User: The target is a DUF2225 domain-containing protein from Bacteroidota.

Target sequence: MKNLLCPQCKVRRFYLLNAAGERLVVTITQEKEIQPIHENESLDGYDTSLLYCLGCSWKGTVNNLV

Starting nanobody, numbered sequentially: AVQLQASGGGFVQPGGSLRLSCAASGFTSDDYVMGWFRQAPGKEREFVSAIFIDDGSTYYADSVKGRFTISRDNSKNTVYLQMNSLRAEDTATYYCAARLLRVSGGSDPDRYWGQGTQVTVSS

Co-folded model of the target and the binder:
Amino acid sequence: MKNLLCPQCKVRRFYLLNAAGERLVVTITQEKEIQPIHENESLDGYDTSLLYCLGCSWKGTVNNLV
Amino acid sequence: AVQLQASGGGFVQPGGSLRLSCAASGFTSDDYVMGWFRQAPGKEREFVSAIFIDDGSTYYADSVKGRFTISRDNSKNTVYLQMNSLRAEDTATYYCAARLLRVSGGSDPDRYWGQGTQVTVSS
Repeated sequence: MKNLLCPQCKVRRFYLLNAAGERLVVTITQEKEIQPIHENESLDGYDTSLLYCLGCSWKGTVNNLV
Repeated sequence: AVQLQASGGGFVQPGGSLRLSCAASGFTSDDYVMGWFRQAPGKEREFVSAIFIDDGSTYYADSVKGRFTISRDNSKNTVYLQMNSLRAEDTATYYCAARLLRVSGGSDPDRYWGQGTQVTVSS
């Protein structure tokens, strides 16, 4: 169960933002699938095109992860 | 209210060591990440290190990996940055920062920041 990592600091946890400015913490699979860290959370309403690293200041897309 | 107090900066020769501390208060759970950023004159603030308070995992910028160690005490209220093998390029104001892993309503800042503490590495 390896996750893709932040290219700058190698953290596996990111957040997404919705229109209200709320954060959803996610991990990304090797297949580039975005997974909320808690089972009953939904991606609904969140902008999946922009990830924010929880460790450092990096932001980008799933295609930029390592 | 969340408050972060950083301390431990100072003047040190190249090759020397310093230990920074950051005391946190006002958090209601372990669902946050603490870390250190630094800013040298004329440069943008840059990431140094982070520790996730919930699981204890640690992360480092490439420029400090192997020389700096981030840790937390048993109470999880204080985070440390042990800086070894210091170099002139490590000279900067160091800032402790924290970010919540969960927010609702969007009222919290992106990060809470402590006061800066100066680290100067010079012969």

Model: All structures and binding effects here are computed rather than measured.

User: Quick check on the binder substitution D54N: gain, loss, or wash?

Model: A large predicted loss. Asp54 in CDR2 forms a salt bridge with target Arg13, and with asparagine no reliable pose emerges. The two side chains are similar in size, so the negative charge probably matters.

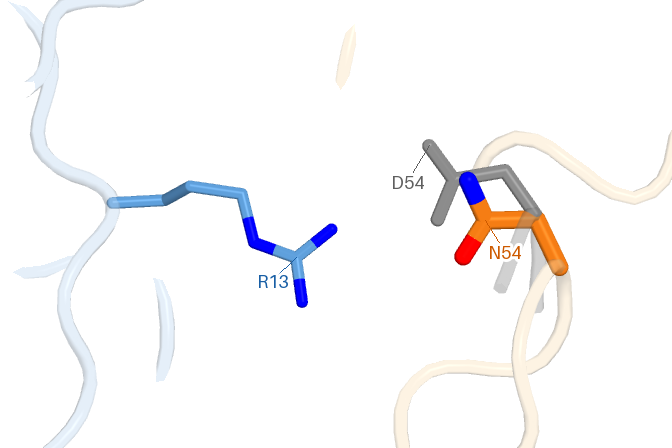
D54N beside target Arg13, with the old side chain gray, the new one orange and target residues blue. Throughout, dashed lines are the polar contacts of just the one model drawn; a bond that most other predictions lack is treated as absent in the text.

User: How does binding shift, if at all, with D55W?

Model: It is predicted to fall sharply. Neighboring Asp55 also pairs with target Arg13, and the tryptophan design cannot be placed with confidence. Lost charge and added bulk may both contribute.

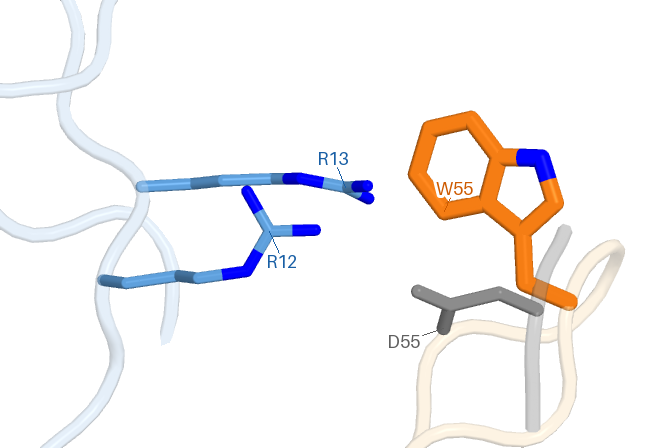
D55W with target Arg12 and Arg13.

User: Is R99N worse at binding than the working design?

Model: No, they are predicted to be comparable, so the starting design stays. Arg99 in CDR3 lies against target Tyr15 and hydrogen-bonds to the Cys53 backbone, but sits near the like-charged Arg23. Asparagine instead bonds to target Arg23 and the Leu54 backbone, while binder Asp110 loses its bond to Tyr15. These changes may cancel.

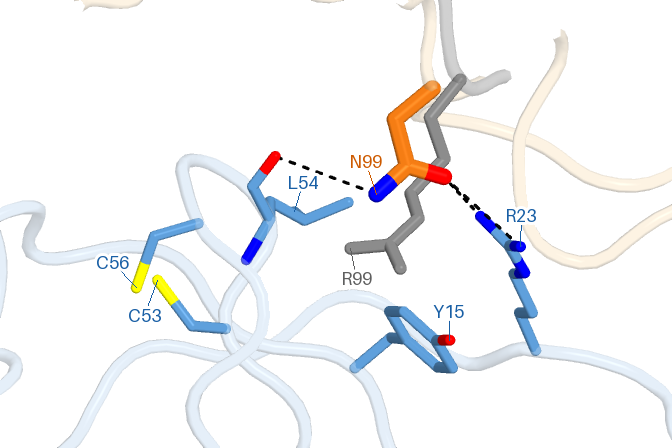
R99N with target Tyr15, Arg23, Cys53 and Leu54.

User: Does R102Y enhance binding?

Model: Yes, predicted binding improves, and this becomes the working design. The CDR3 position trades a hydrogen bond to target His38 for contact with Val25, whose nonpolar side chain plausibly suits an aromatic ring.

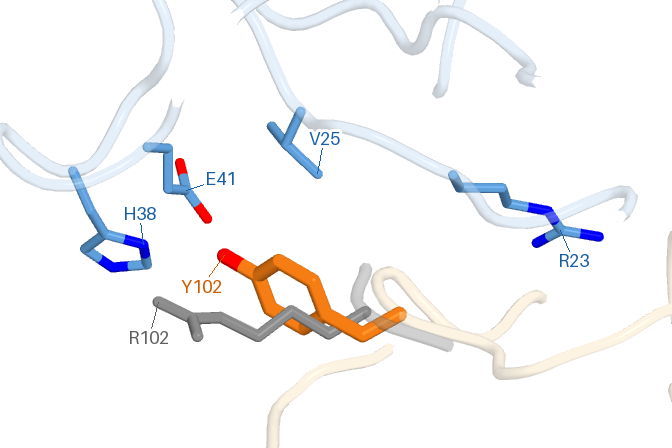
R102Y with target Val25 and His38.

User: Does L101F favor binding or disfavor it?

Model: It favors modelled binding and is carried forward. Leu101 in CDR3 touches target Leu54, whereas phenylalanine reaches both Leu54 and Val25. Binder Arg99 also gains contact with Leu54. The larger ring seems to cover this hydrophobic patch better.

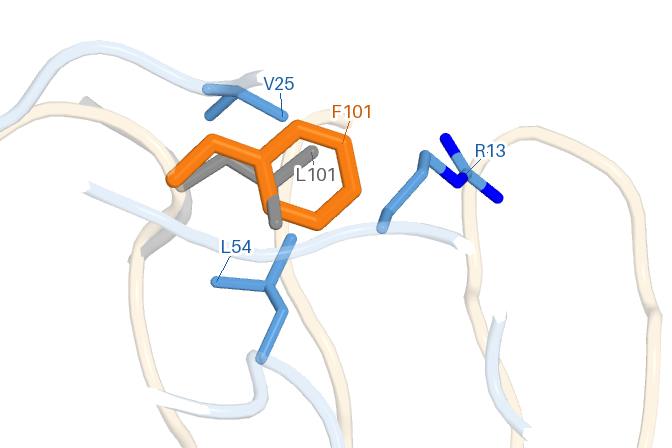
L101F with target Val25 and Leu54.

User: Is R111L a gain, a loss, or a wash?

Model: A predicted wash, so Arg111 stays in CDR3. Its hydrogen bond to the target's Cys56 backbone disappears, and leucine finds no lasting contact. Other CDR3 contacts rearrange around target Arg23 and Leu54, perhaps compensating.

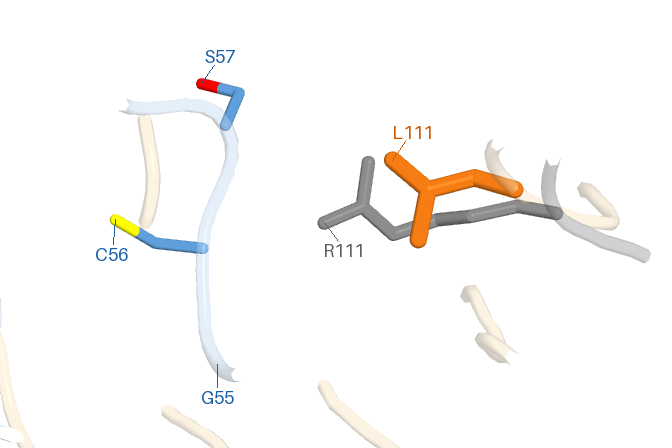
R111L with target Gly55, Cys56 and Ser57.

User: Which way, if any, does F52I shift binding?

Model: Steeply downward, in the prediction. Phe52 in CDR2 spans target Val11, Arg13, Leu54 and Gly55, while isoleucine retains only Arg13. New contacts elsewhere, including a salt bridge from binder Asp55 to target Arg12, apparently cannot replace the broad ring.

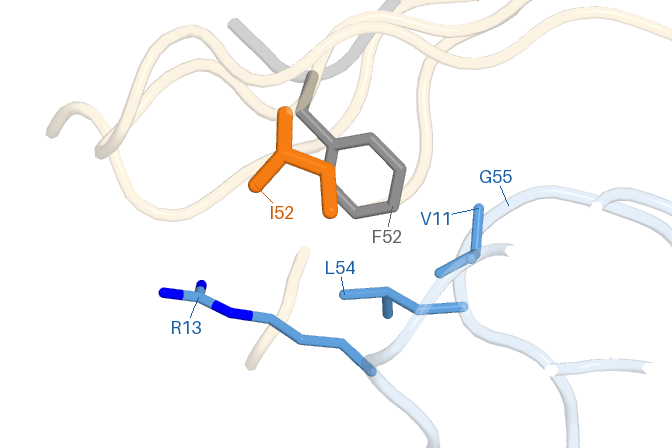
F52I with target Val11, Arg13, Leu54 and Gly55.

User: Does R99T bind worse than the working design?

Model: No, it is predicted to bind better, and it is kept. Threonine gives up arginine's hydrogen bonds and only grazes target Tyr15, Arg23 and Leu54. Binder Val33 and Phe37 gain contact with target Leu54 and Cys56, respectively, although binder Phe52 and Asp110 lose some contacts. Relieving repulsion with Arg23 may help, but asparagine also removes the charge without a gain in the earlier design, so threonine's compact shape may matter too.

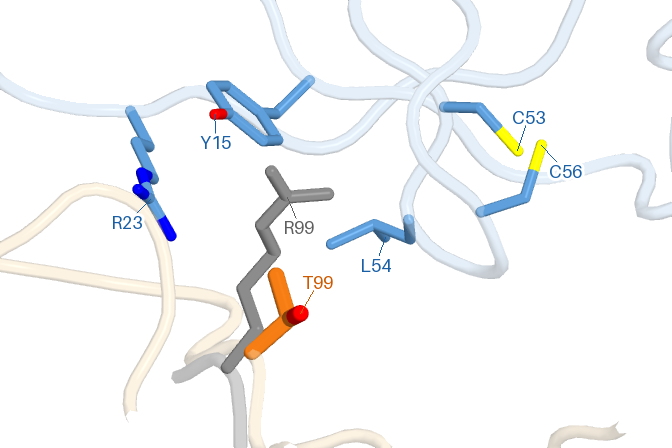
R99T with target Tyr15, Arg23 and Leu54.

User: Does R111E strengthen binding?

Model: No, it greatly reduces predicted binding. Arg111 now hydrogen-bonds to target Ser57 and the Cys56 backbone, while glutamate merely brushes Arg23. Binder Asp110 gains a salt bridge with Arg23, to no avail. Since leucine is tolerated in an earlier design, the negative charge may hurt more than the lost bonds.

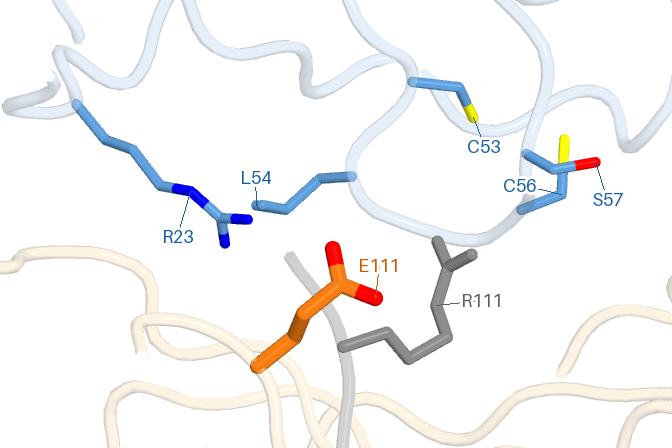
R111E with target Arg23, Cys56 and Ser57.

User: Is Y59R favorable or unfavorable for binding?

Model: Strongly unfavorable, as modelled. Tyr59 in CDR2 rests against target Lys10 and Val11. Arginine keeps the Val11 contact and bonds to the Lys10 backbone, but seems a poor replacement for a ring lying against the lysine.

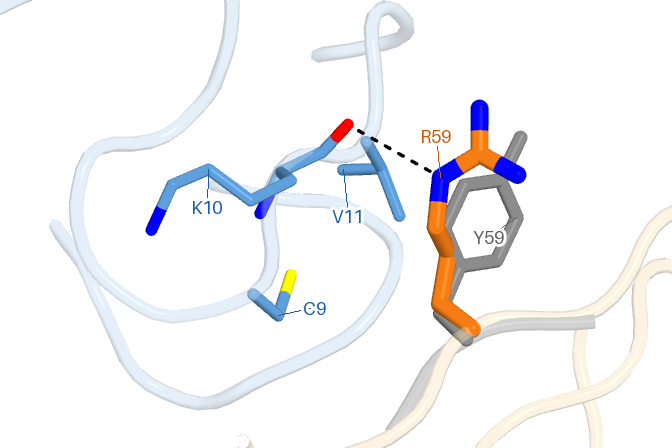
Y59R with target Lys10 and Val11.

User: Quick check on Y102N: gain, loss, or wash?

Model: A predicted loss. In the working design, Tyr102 both contacts target Val25 and hydrogen-bonds to His38. Asparagine only skims target Arg23 and is probably too short to do either job.

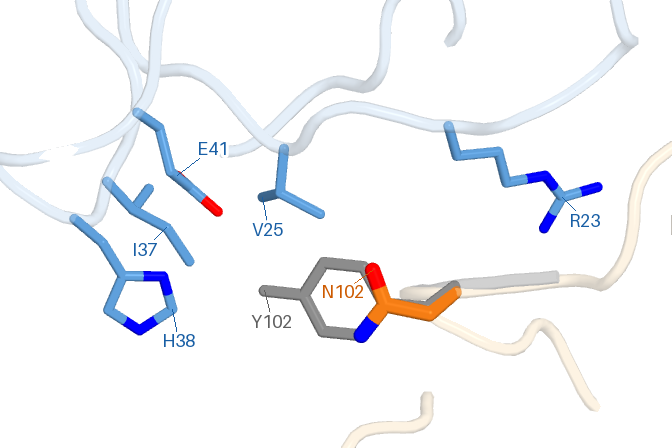
Y102N with target Arg23, Val25 and His38.

User: How does binding change, if at all, with D55T?

Model: It is predicted to weaken. The salt bridge to target Arg13 dwindles to a glancing contact, and binder Ala50 loses touch with target Gly55. A small neutral residue also falling short suggests that Asp55's charge matters.

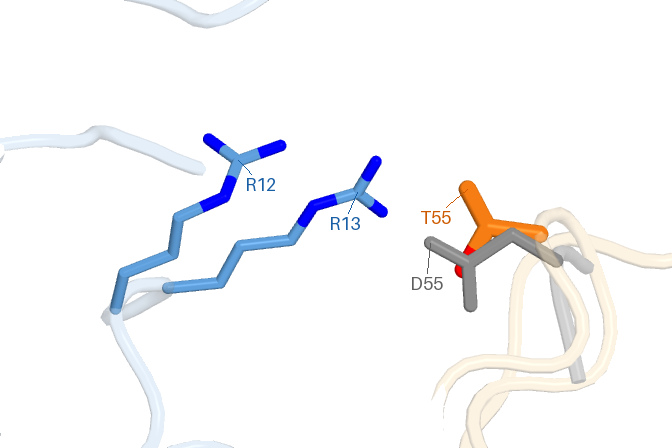
D55T with target Arg12 and Arg13.

User: Is A50V worse than the working design?

Model: No, predicted binding is comparable, and Ala50 stays. Either side chain at this CDR2 position sits against target Gly55. With valine, framework Phe47 loses its own Gly55 contact, so the added bulk may simply redistribute the packing.

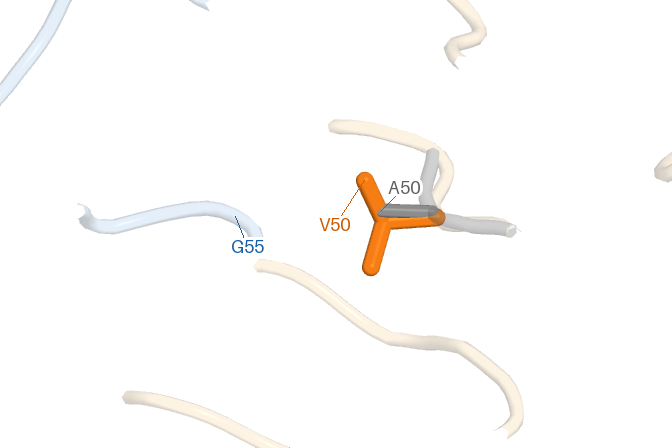
A50V with target Gly55.

User: Does F101Y enhance binding?

Model: No, it reduces computed binding. Tyrosine still contacts target Val25 and Leu54 and adds a hydrogen bond to Arg13. However, binder Tyr102 loses target Val25, and binder Ala50 loses target Gly55. Accommodating the hydroxyl may cost more in packing than the bond returns.

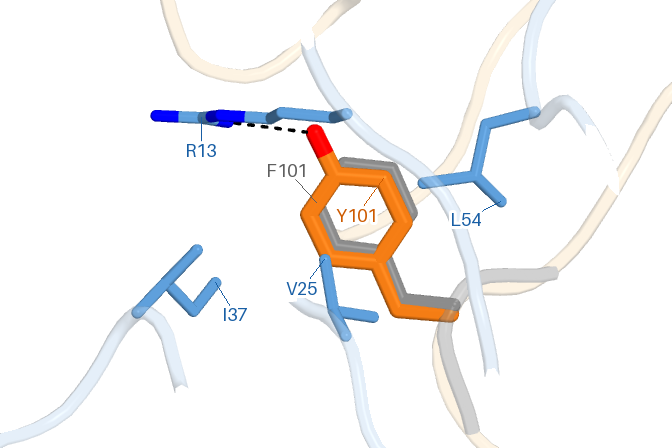
F101Y with target Arg13, Val25 and Leu54.

User: Does D110G favor binding or disfavor it?

Model: Neither, the prediction suggests, so Asp110 stays. This CDR3 residue now bonds to target Arg23 through its own backbone. Glycine does the same, which likely makes the side chain dispensable.

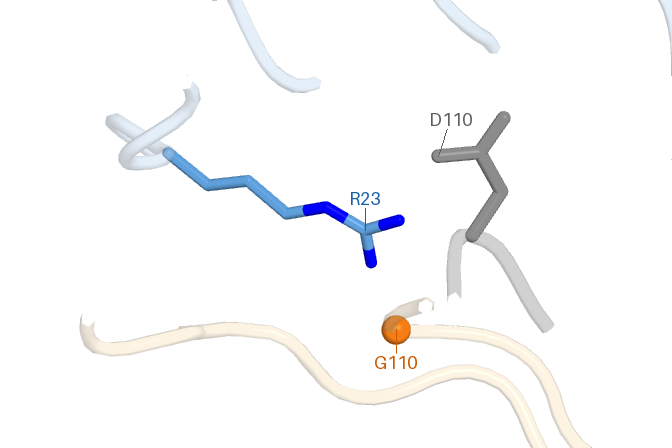
D110G with target Arg23, the old binder laid onto the new pose.

User: And D54Y: gain, loss, or wash?

Model: A large predicted loss. Tyrosine removes the salt bridge to target Arg13 and, like asparagine, leaves the pose uncertain. Such different neutral replacements faring alike again points to the charge.

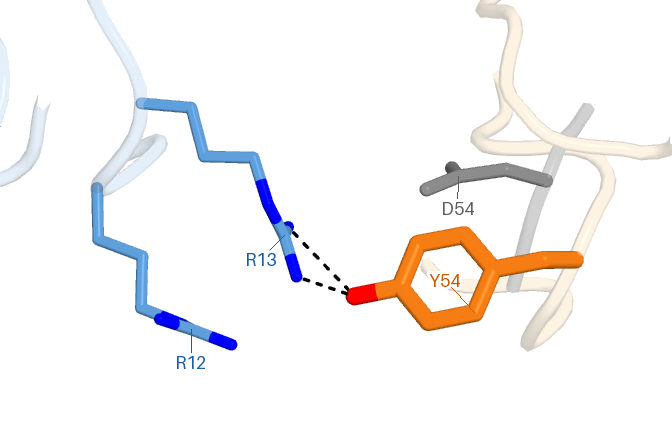
D54Y with target Arg12 and Arg13.

User: How does Y59E shift binding, if at all?

Model: Predicted binding drops sharply. Glutamate touches target Lys10 and Val11 as tyrosine does, though binder Ala50 loses target Gly55. The contacts hardly explain so large a drop. With both charged replacements faring badly, the aromatic surface is probably what counts.

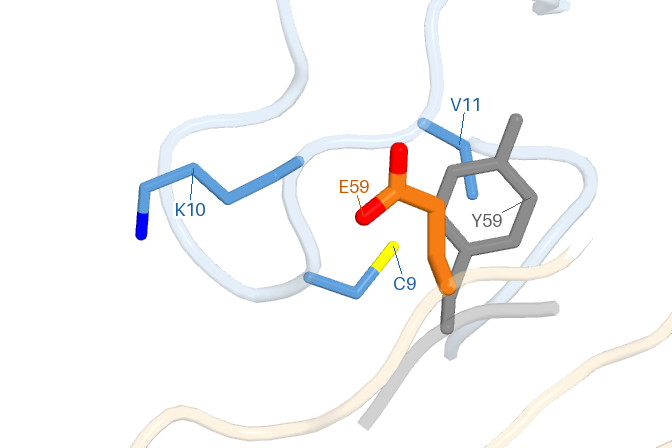
Y59E with target Lys10 and Val11.

User: Which design is best overall?

Model: The one carrying R99T+L101F+R102Y, which has a confidently modelled interface and is predicted to bind far better than the start.

Final sequence: AVQLQASGGGFVQPGGSLRLSCAASGFTSDDYVMGWFRQAPGKEREFVSAIFIDDGSTYYADSVKGRFTISRDNSKNTVYLQMNSLRAEDTATYYCAATLFYVSGGSDPDRYWGQGTQVTVSS

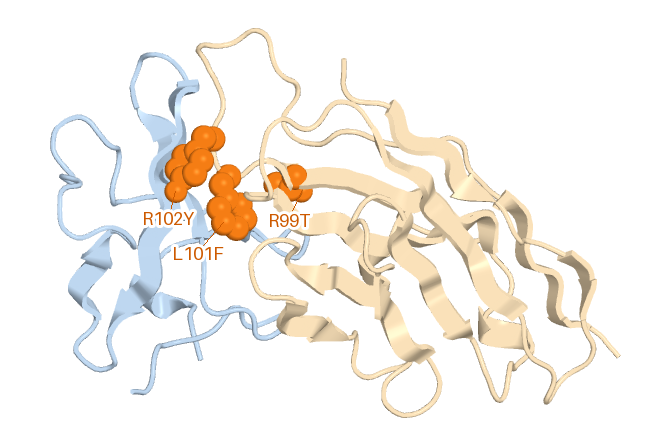
The final complex, with the target pale blue, the binder pale orange and the side chains of R99T+L101F+R102Y as orange spheres.

User: What does this target want from a binder?

Model: The predictions favor aspartates at binder positions 54 and 55, facing target Arg13, together with broad aromatic contacts. Phe52 covers target Val11, Arg13 and Leu54, and Tyr59 lies against target Lys10 and Val11. In CDR3, Phe101 bridges target Val25 and Leu54, while Tyr102 reaches target Val25 and His38. Framework Phe37 and Phe47 add packing around target Cys56, though no substitution tests them.

Position 99 does better with compact threonine than with arginine, while valine at 50, glycine at 110 and, in an earlier design, leucine at 111 make little difference. The predictions argue against neutralizing Asp54 or Asp55, removing the rings at 52, 59 or 102, adding a hydroxyl to Phe101, or placing glutamate at 111.